Antibody replacements against a Streptomyces DUF2171 protein

The target was a DUF2171 domain-containing protein from Streptomyces, and the sequence used may represent only one domain of it. The binding site lay mostly on beta strands, with a few loop residues, and mixed hydrophobic and charged side chains. The binder was an antibody Fv, the paired heavy-chain and light-chain variable domains. All structures and binding effects described here were computed, and none was measured in a laboratory.

Target sequence: MAAEQPTMLSHGKLPWPRETLVIDTVSERTGHLVGVIEERTKEGGKVVSRQAFMRPEGGGIEWDVPLERIKRVTEADKA

Starting design: VH: EVKLVESGGGLVQPGGSLKLSCATSGFTFSDFNMYWVRQNSEKRLEWVAFIRNDGSKKFYADIVKGRFTISRDNAKNTLYLQMSRLKSEDTAMYYCTRSGRSGSSGGIIFGNLYDWGQGTLVTVSA VL: DIQMTQTTSSLSASLGDRVTISCRASQDVGDFVNWYQQKPDGTVKLLIFYADILRSGVPSRFSGSGSGTDYSLTISNLEQEDIATYFCQQAVSKTVTFGGGTKLEIL

In silico complex, binder last:
């Protein structure tokens, strides 16, 4: 039973330009990448999570998935 | 059409209590995180409280912690704010706002306020 | 907390003008900046999210720009219905914060 350390959020670096079509490799949902939010401990600055935010085509309301789960949808994936 | 309708505001003495309601329609209420945001007489906007779509997480502005309780009834599509030990600085227009969907279990709170109600006025005056 | 600053509290312009409203964050917020319109009757609408993405149904004469700590809302071809107060807001932290607002009046 460990109390969670206090954390803070900040924007994170995008792995690809905004609006890049990406896929969540677990849910198989696709969307357009809009941002990354990074959570770090206040003491020590340790990364707790990085979440990618993506929105459906046409500008709907976004959802987030762990950054490590998304991949860029490439030309080979369309072949 | 998305609709958010706040009610329950009014005039109350310092130390008093009020319960605000926000009736929602036109969307699947249980999919969305919700905020209460208020606007004071100087027209400054400040967030008051947050509740996750399933009610599992609640967060409050420091100035209202211990005095206000946010809640939701997903079966009735209604958001609530119970306000206690009201102070004059709580005088404001209180807005119900629809935010984003909950994503993964990581607990990140996303602060886009997509839809706003018309507001309900709370006046705390001796 | 991240402070959002709108140094211009009010401005006047004429129909058909182009106006730009500025907003500065106390730290880099990436593209997590939103713009809201509050009409004189108190009605609030989201215009722009993620710095430059237009909400569905918002006229194309509205646009957003900026990066890092400096962001702007531009209204082209100003119309009577654009009389409102405009607020920027950061969406990075759970303690969302708003700029002080810029009141736009049309001569």
């Amino acid at each position: 039973m460990a109390a969670e350390q206090p954390t803070m959020l900040s924007h994170g670096k995008l792995p690809w330009p905004r609006e890049t079509l990406v896929i969540d490799t677990v849910s198989e949902r696709t969307g357009h990448l809009v941002g990354v939010i990074e959570e770090r401990t206040k003491e020590g600055g340790k990364v707790v999570s990085r979440q990618a935010f993506m929105r459906p085509e046409g500008g709907g309301i976004e959802w987030d998935v762990p950054l490590e789960r998304i991949k860029r949808v490439t030309e080979a994936d369309k072949a | 059409e998305v609709k958010l309708v706040e009610s329950g505001g009014g005039l109350v003495q310092p130390g008093g209590s009020l319960k605000l309601s926000c009736a929602t329609s036109g969307f699947t209420f249980s999919d969305f995180n919700m905020y209460w945001v208020r606007q004071n007489s100087e027209k400054r906007l400040e967030w008051v409280a947050f509740i996750r779509n399933d009610g599992s997480k609640k967060f409050y502005a420091d100035i209202v912690k211990g005095r206000f309780t946010i809640s939701r009834d997903n079966a009735k599509n209604t958001l609530y704010l119970q306000m206690s030990r009201l102070k004059s600085e709580d005088t404001a227009m209180y807005y119900c706002t629809r935010s984003g969907r909950s994503g993964s279990s990581g607990g990140i709170i996303f602060g886009n306020l997509y839809d706003w109600g018309q507001g309900t006025l709370v006046t705390v005056s001796a | 907390d991240i402070q959002m600053t709108q140094t211009t509290s009010s401005l006047s312009a004429s129909l058909g003008d182009r106006v730009t409203i500025s907003c500065r964050a106390s730290q880099d917020v990436g593209d997590f900046v939103n713009w809201y319109q509050q009409k004189p009757d108190g009605t609030v609408k989201l215009l722009i999210f993620y710095a430059d993405i237009l909400r569905s149904g918002v006229p194309s004469r509205f646009s957003g720009s900026g990066s890092g700590t400096d962001y702007s809302l531009t209204i082209s071809n100003l119309e009577q219905e654009d009389i409102a107060t405009y607020f920027c807001q950061q969406a990075v932290s759970k303690t969302v914060t708003f700029g002080g607002g810029t009141k736009l009046e049309i001569l």

Residues are numbered sequentially along each chain, without an antibody numbering scheme. Binder residues are labelled heavy-chain or light-chain, and CDR denotes an antigen-binding loop. Each trial made one replacement in the parent, the best design up to that point.

1. Following heavy-chain Gly100Thr, the binder was predicted to bind about as strongly as before. This CDR-H3 glycine only grazed target Ile61 and Glu62, whereas threonine rested against Glu62. A small side chain evidently fitted, but the added contact brought no clear benefit, and the parent was retained.

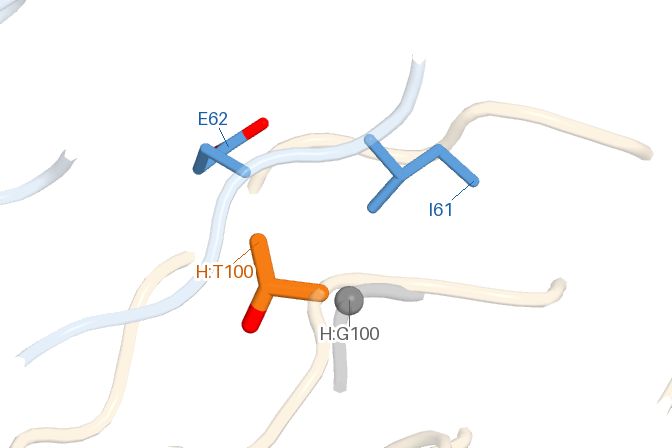
Heavy-chain Gly100Thr is shown beside target Ile61 and Glu62, with the old residue in gray, the new one in orange and the target's residues in blue. Dashes in these pictures mark polar contacts in a single prediction; a bond that most other predictions lack is treated as absent in the text.

2. The heavy-chain Arg101Lys variant roughly kept the parent's predicted strength. Arginine, in CDR-H3, had hydrogen-bonded to the backbone of target Ile61, while lysine made only glancing contact with Ile61, Glu62 and Asp64. Lysine preserves length and positive charge near these acidic residues, which may have mattered more than that particular bond. It was not carried forward.

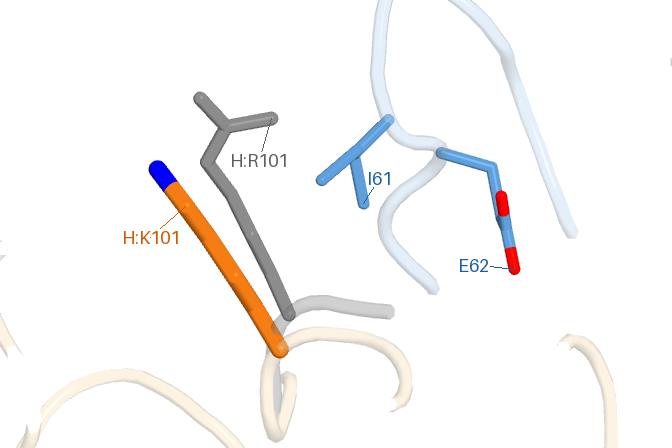
Heavy-chain Arg101Lys is shown with target Ile61 and Glu62.

3. With heavy-chain Phe110Leu, the model appeared to bind the target much more tightly. The CDR-H3 phenylalanine had lain against target Phe53 and Glu62. Leucine kept those contacts and also reached Ile37. A smaller, branched side chain probably fitted the hydrophobic surface of Ile37 and Phe53 better than a rigid ring did. This variant became the parent.

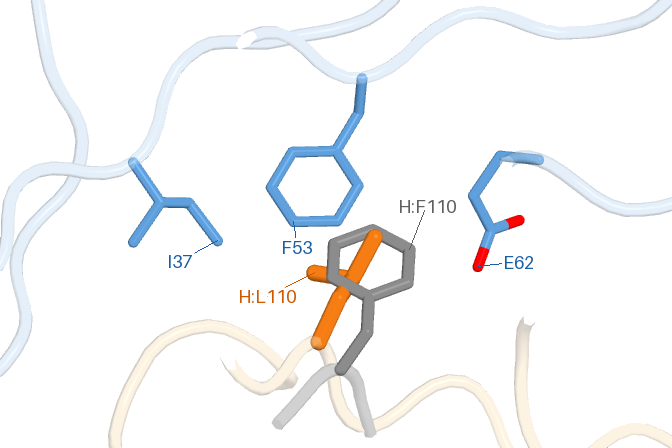
Heavy-chain Phe110Leu is shown with target Ile37, Phe53 and Glu62.

4. The binder was changed by light-chain Val92Pro, and a large predicted impairment followed. Valine, in CDR-L3, had nestled against target Ser10, His11 and Ile37, but proline retained only Ile37. Nearby, light-chain Lys94 lost its contact with target Leu9. Proline restricts the backbone and lacks an amide hydrogen, so it may have bent the loop away from this strand. Valine was kept.

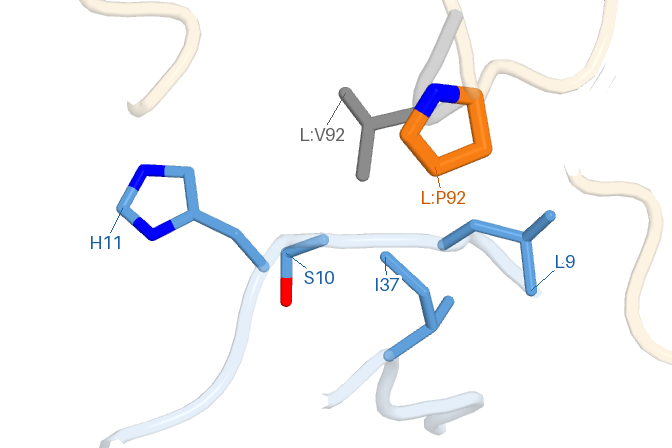
Light-chain Val92Pro is shown with target Leu9, Ser10, His11 and Ile37.

5. Light-chain Phe32Gln greatly weakened predicted binding. The CDR-L1 phenylalanine had covered target His11, Gly35 and Ile37, and with glutamine the complex could not be modelled reliably. Glycine leaves a strand's surface open to a flat ring, and a flexible polar side chain was probably a poor substitute there. The parent stood.

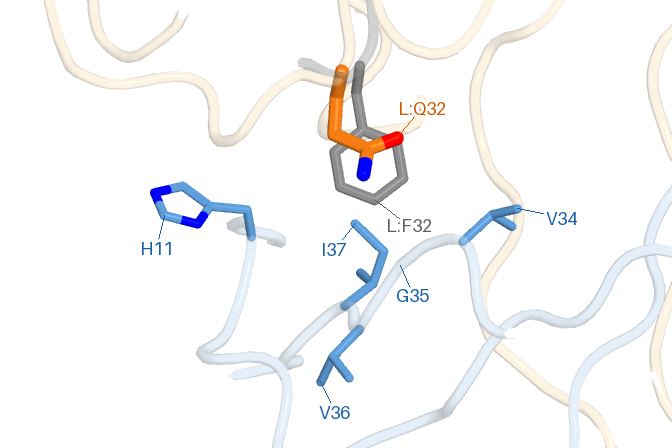
Light-chain Phe32Gln is shown with target His11, Val34, Gly35, Val36 and Ile37.

6. Heavy-chain Gly100Thr, tried again on the parent that now carried heavy-chain Leu110, came out better in predicted binding. As before, threonine turned a marginal approach into firm contact with target Glu62. This time heavy-chain Arg101 and light-chain Tyr50 also gained packing against Glu62, and light-chain Ile53 against target Arg18. Threonine may have steadied a loop already reseated by the leucine, which suggests that a replacement's value depends on its neighbours. It was carried forward.

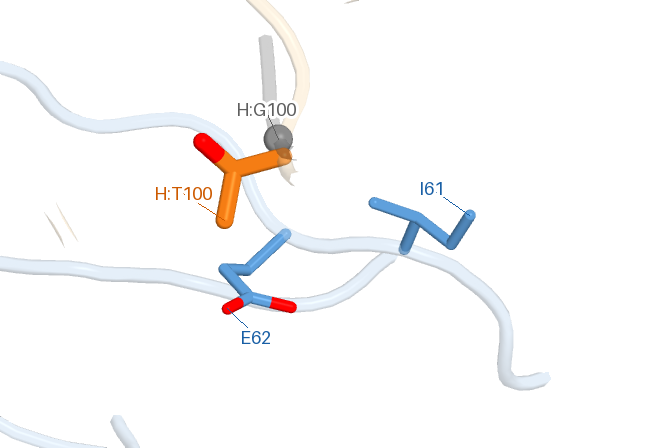
Heavy-chain Gly100Thr is shown with target Ile61 and Glu62.

7. Following light-chain Phe32Gln in this updated parent, the binder was predicted to bind far more weakly. Phenylalanine had still lain across target His11, Gly35 and Ile37, and glutamine again yielded no trustworthy binding geometry. The heavy-chain improvements had apparently not relieved the need for this ring, so it stayed.

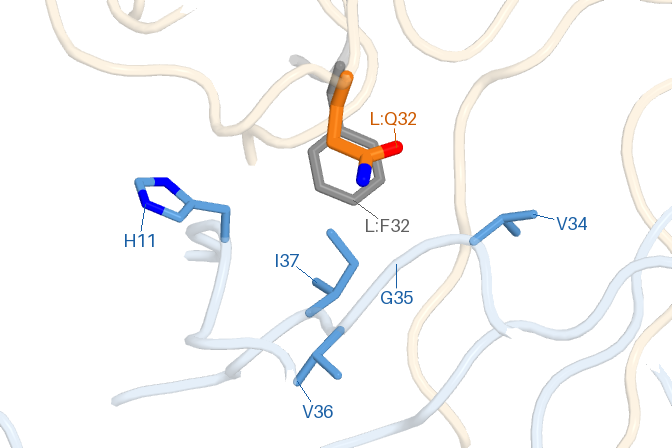
Light-chain Phe32Gln is shown with target His11, Val34, Gly35, Val36 and Ile37.

8. The light-chain Tyr50Arg variant lost much of the parent's predicted strength. The CDR-L2 tyrosine had touched target Val34 and Glu62, hydrogen-bonded to Glu62, and bonded through its backbone to Arg18. Arginine kept the Arg18 bond and Val34 contact and added a hydrogen bond to the Val34 backbone, but lost Glu62 despite their opposite charges. Heavy-chain Arg101 also let go of target Ile61 and Glu62 and came near the like-charged target Arg29. New contacts from heavy-chain Arg98 to Ile61 and heavy-chain Tyr114 to the Glu62 backbone did not compensate. Tyrosine, which probably helped organize the contacts around Glu62, was retained.

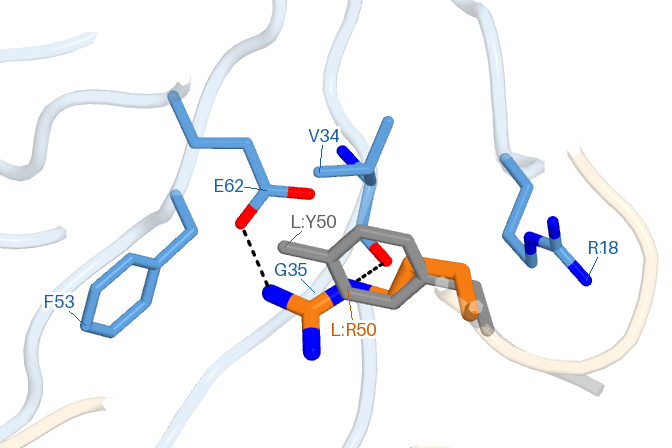
Light-chain Tyr50Arg is shown with target Arg18, Val34, Gly35, Phe53 and Glu62.

9. With heavy-chain Tyr114Asn, the binder appeared in the prediction to bind far less tightly. This CDR-H3 tyrosine had leaned on target Ile61 and Glu62 and hydrogen-bonded to Glu62. The asparagine variant could not be placed on the target with confidence. Asparagine can form hydrogen bonds, but it probably lacked the necessary reach and ring surface. The parent was unchanged.

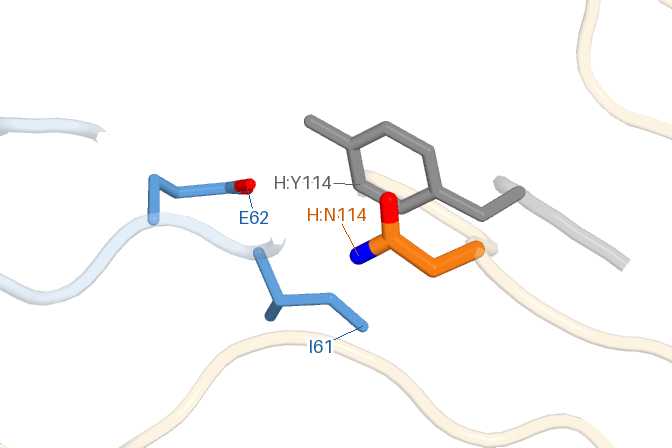
Heavy-chain Tyr114Asn is shown with target Ile61 and Glu62.

10. The binder was changed by light-chain Lys94Arg, and the computed result was enhanced binding. Lysine, in CDR-L3, had hydrogen-bonded to target Thr7 and lain along Leu9. Arginine preserved these interactions, added a hydrogen bond to the Thr7 backbone and formed a salt bridge with Glu39. Heavy-chain Ile108 also gained contact with target Arg50. Arginine's broad guanidinium group can engage several partners at once, which plausibly let it link these strands. This variant became the parent.

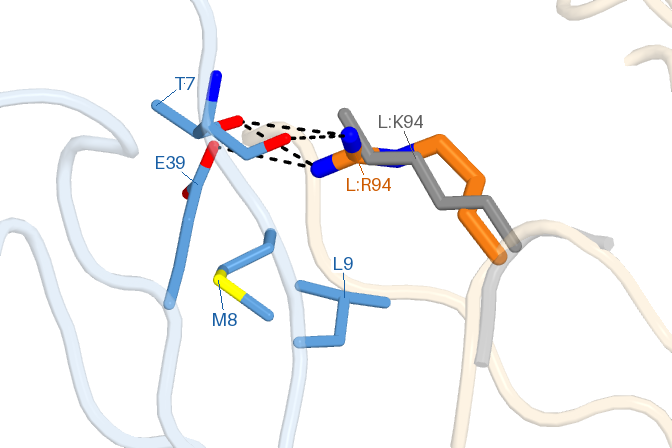
Light-chain Lys94Arg is shown with target Thr7, Met8, Leu9 and Glu39.

11. Light-chain Arg94His sharply weakened predicted binding. Histidine held no stable contact with the target, giving up Thr7, Leu9 and Glu39. Heavy-chain Ile108 gained target Leu9 but lost Ser49, heavy-chain Thr100 lost contact with Glu62, and heavy-chain Arg101 lost its backbone bond to Glu62. Shorter and mostly uncharged, histidine probably could not span the gap. Arginine was kept.

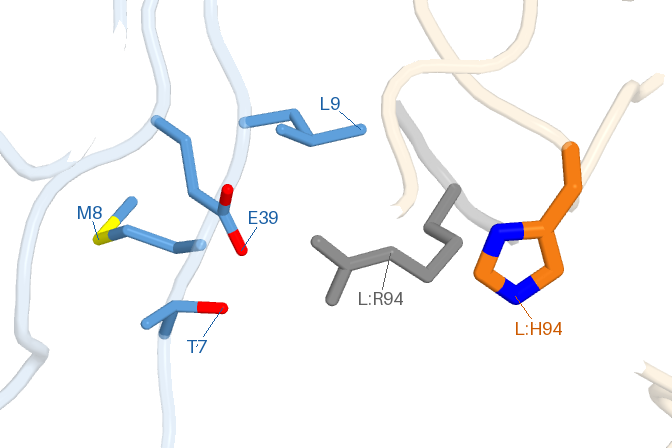
Light-chain Arg94His is shown with target Thr7, Met8, Leu9 and Glu39.

12. Heavy-chain Lys57Leu proved about equivalent to the parent in predicted binding. The CDR-H2 lysine had formed a salt bridge with target Glu4, whereas leucine found no lasting partner. Light-chain Tyr50 also lost its packing against target Glu62. Salt bridges exposed to water often contribute little, and this one, near the target's N terminus, may have been such a case. The replacement was not adopted.

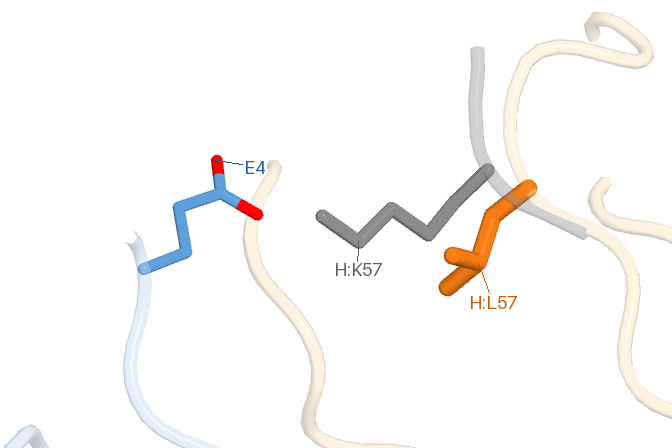
Heavy-chain Lys57Leu is shown with target Glu4.

13. Following heavy-chain Arg101Gly, the binder was expected to bind much more weakly. In this parent, arginine had hydrogen-bonded to the target Ile61 backbone, paired backbone to backbone with Glu62, and lain against Glu62 and Trp63. Glycine merely brushed Ile61, Glu62 and Asp64. Lysine had made similarly faint contacts in an earlier parent without penalty, so contacts alone did not explain the difference. Glycine may have removed useful charge or made the loop too flexible. The parent was retained.

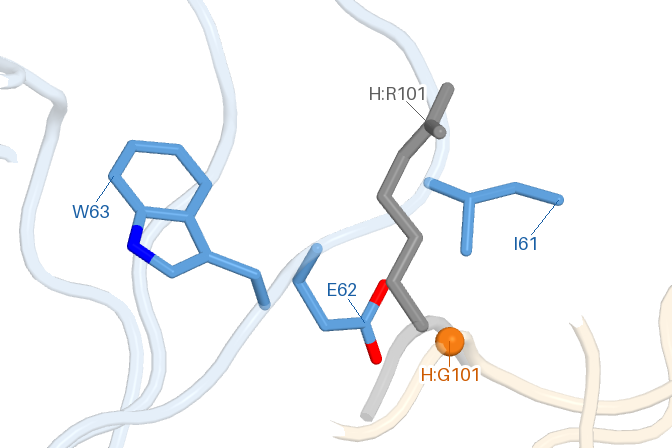
Heavy-chain Arg101Gly is shown with target Ile61, Glu62 and Trp63.

14. The light-chain Ser93Thr variant approximately matched the parent's predicted strength. Serine and threonine at this CDR-L3 position both only skimmed target Leu9, so the extra methyl group seemingly had little to engage. Light-chain Tyr50 again lost its packing against target Glu62 without evident cost. Serine stayed.

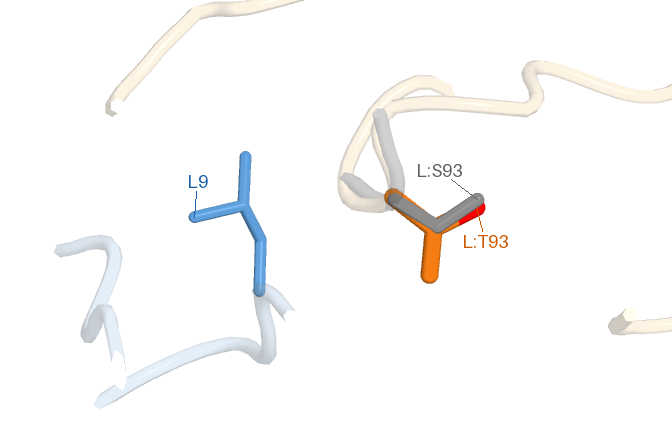
Light-chain Ser93Thr is shown with target Leu9.

15. With light-chain Arg94Leu, the modelled binder appeared to bind much less tightly. Leucine kept none of arginine's contacts, even with the hydrophobic target Leu9. Heavy-chain Ile108 picked up Leu9 and a backbone bond to Asp64 but lost Glu39 and Ser49, while heavy-chain Arg101 lost its backbone pairing with Glu62. Hydrophobicity apparently could not replace reach and positive charge, and the variant was set aside.

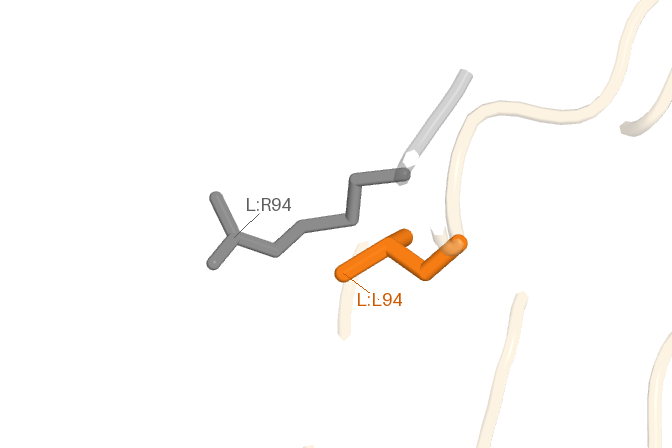
Light-chain Arg94Leu is shown with the old binder laid onto the new pose, with no target residue close enough to be drawn.

16. The binder was changed by light-chain Arg94Ile, and severe impairment was predicted. Where arginine had engaged target Thr7, Leu9 and Glu39, isoleucine gave no dependable model of the complex. Like histidine and leucine, it probably lacked the long, cationic side chain that suited this spot. Arginine was retained.

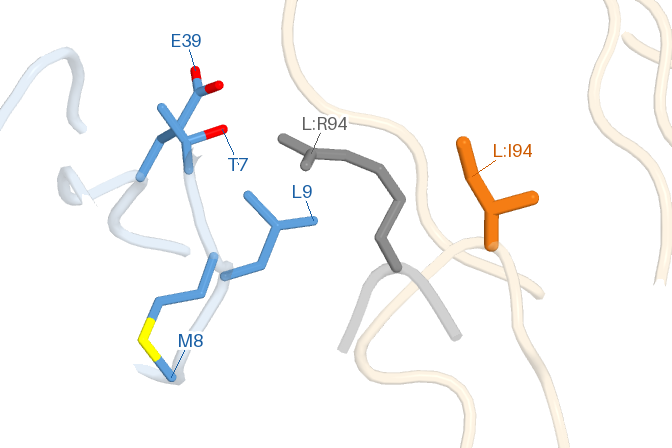
Light-chain Arg94Ile is shown with target Thr7, Met8, Leu9 and Glu39.

The best design overall was the parent established in trial 10, carrying heavy-chain Phe110Leu, heavy-chain Gly100Thr and light-chain Lys94Arg. Its predicted binding was far better than that of the starting design, and its interface was modelled with confidence.

Final design: VH: EVKLVESGGGLVQPGGSLKLSCATSGFTFSDFNMYWVRQNSEKRLEWVAFIRNDGSKKFYADIVKGRFTISRDNAKNTLYLQMSRLKSEDTAMYYCTRSTRSGSSGGIILGNLYDWGQGTLVTVSA VL: DIQMTQTTSSLSASLGDRVTISCRASQDVGDFVNWYQQKPDGTVKLLIFYADILRSGVPSRFSGSGSGTDYSLTISNLEQEDIATYFCQQAVSRTVTFGGGTKLEIL

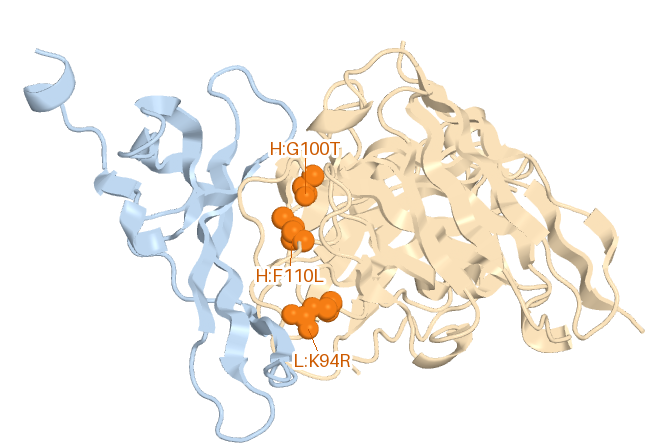
The whole final complex is shown with the target in pale blue, the binder in pale orange and the side chains that differ from the start as orange spheres.

Around target Ile61 and Glu62, the predictions favored tyrosines at heavy-chain 114 and light-chain 50, offering both ring surface and hydrogen bonds. They also favored a long, basic residue at heavy-chain 101 and, once heavy-chain Leu110 was present, threonine at heavy-chain 100. Over target Ile37 and Phe53, they preferred leucine to phenylalanine at heavy-chain 110. Heavy-chain Ile108 also made broad contact there, although it was never varied.

Along target Ser10, His11, Gly35 and Ile37, the predictions favored the light-chain Phe32 ring and the compact light-chain Val92. Target Thr7, Leu9 and Glu39 called for a long, positively charged side chain at light-chain 94, with arginine ahead of lysine. Heavy-chain 57 and light-chain 93 tolerated the replacements tried.

The predictions argued against exchanging light-chain Phe32, light-chain Tyr50 or heavy-chain Tyr114 for the nonaromatic polar or charged residues tested. They likewise disfavored proline at light-chain 92, glycine at heavy-chain 101, and shorter, uncharged side chains at light-chain 94.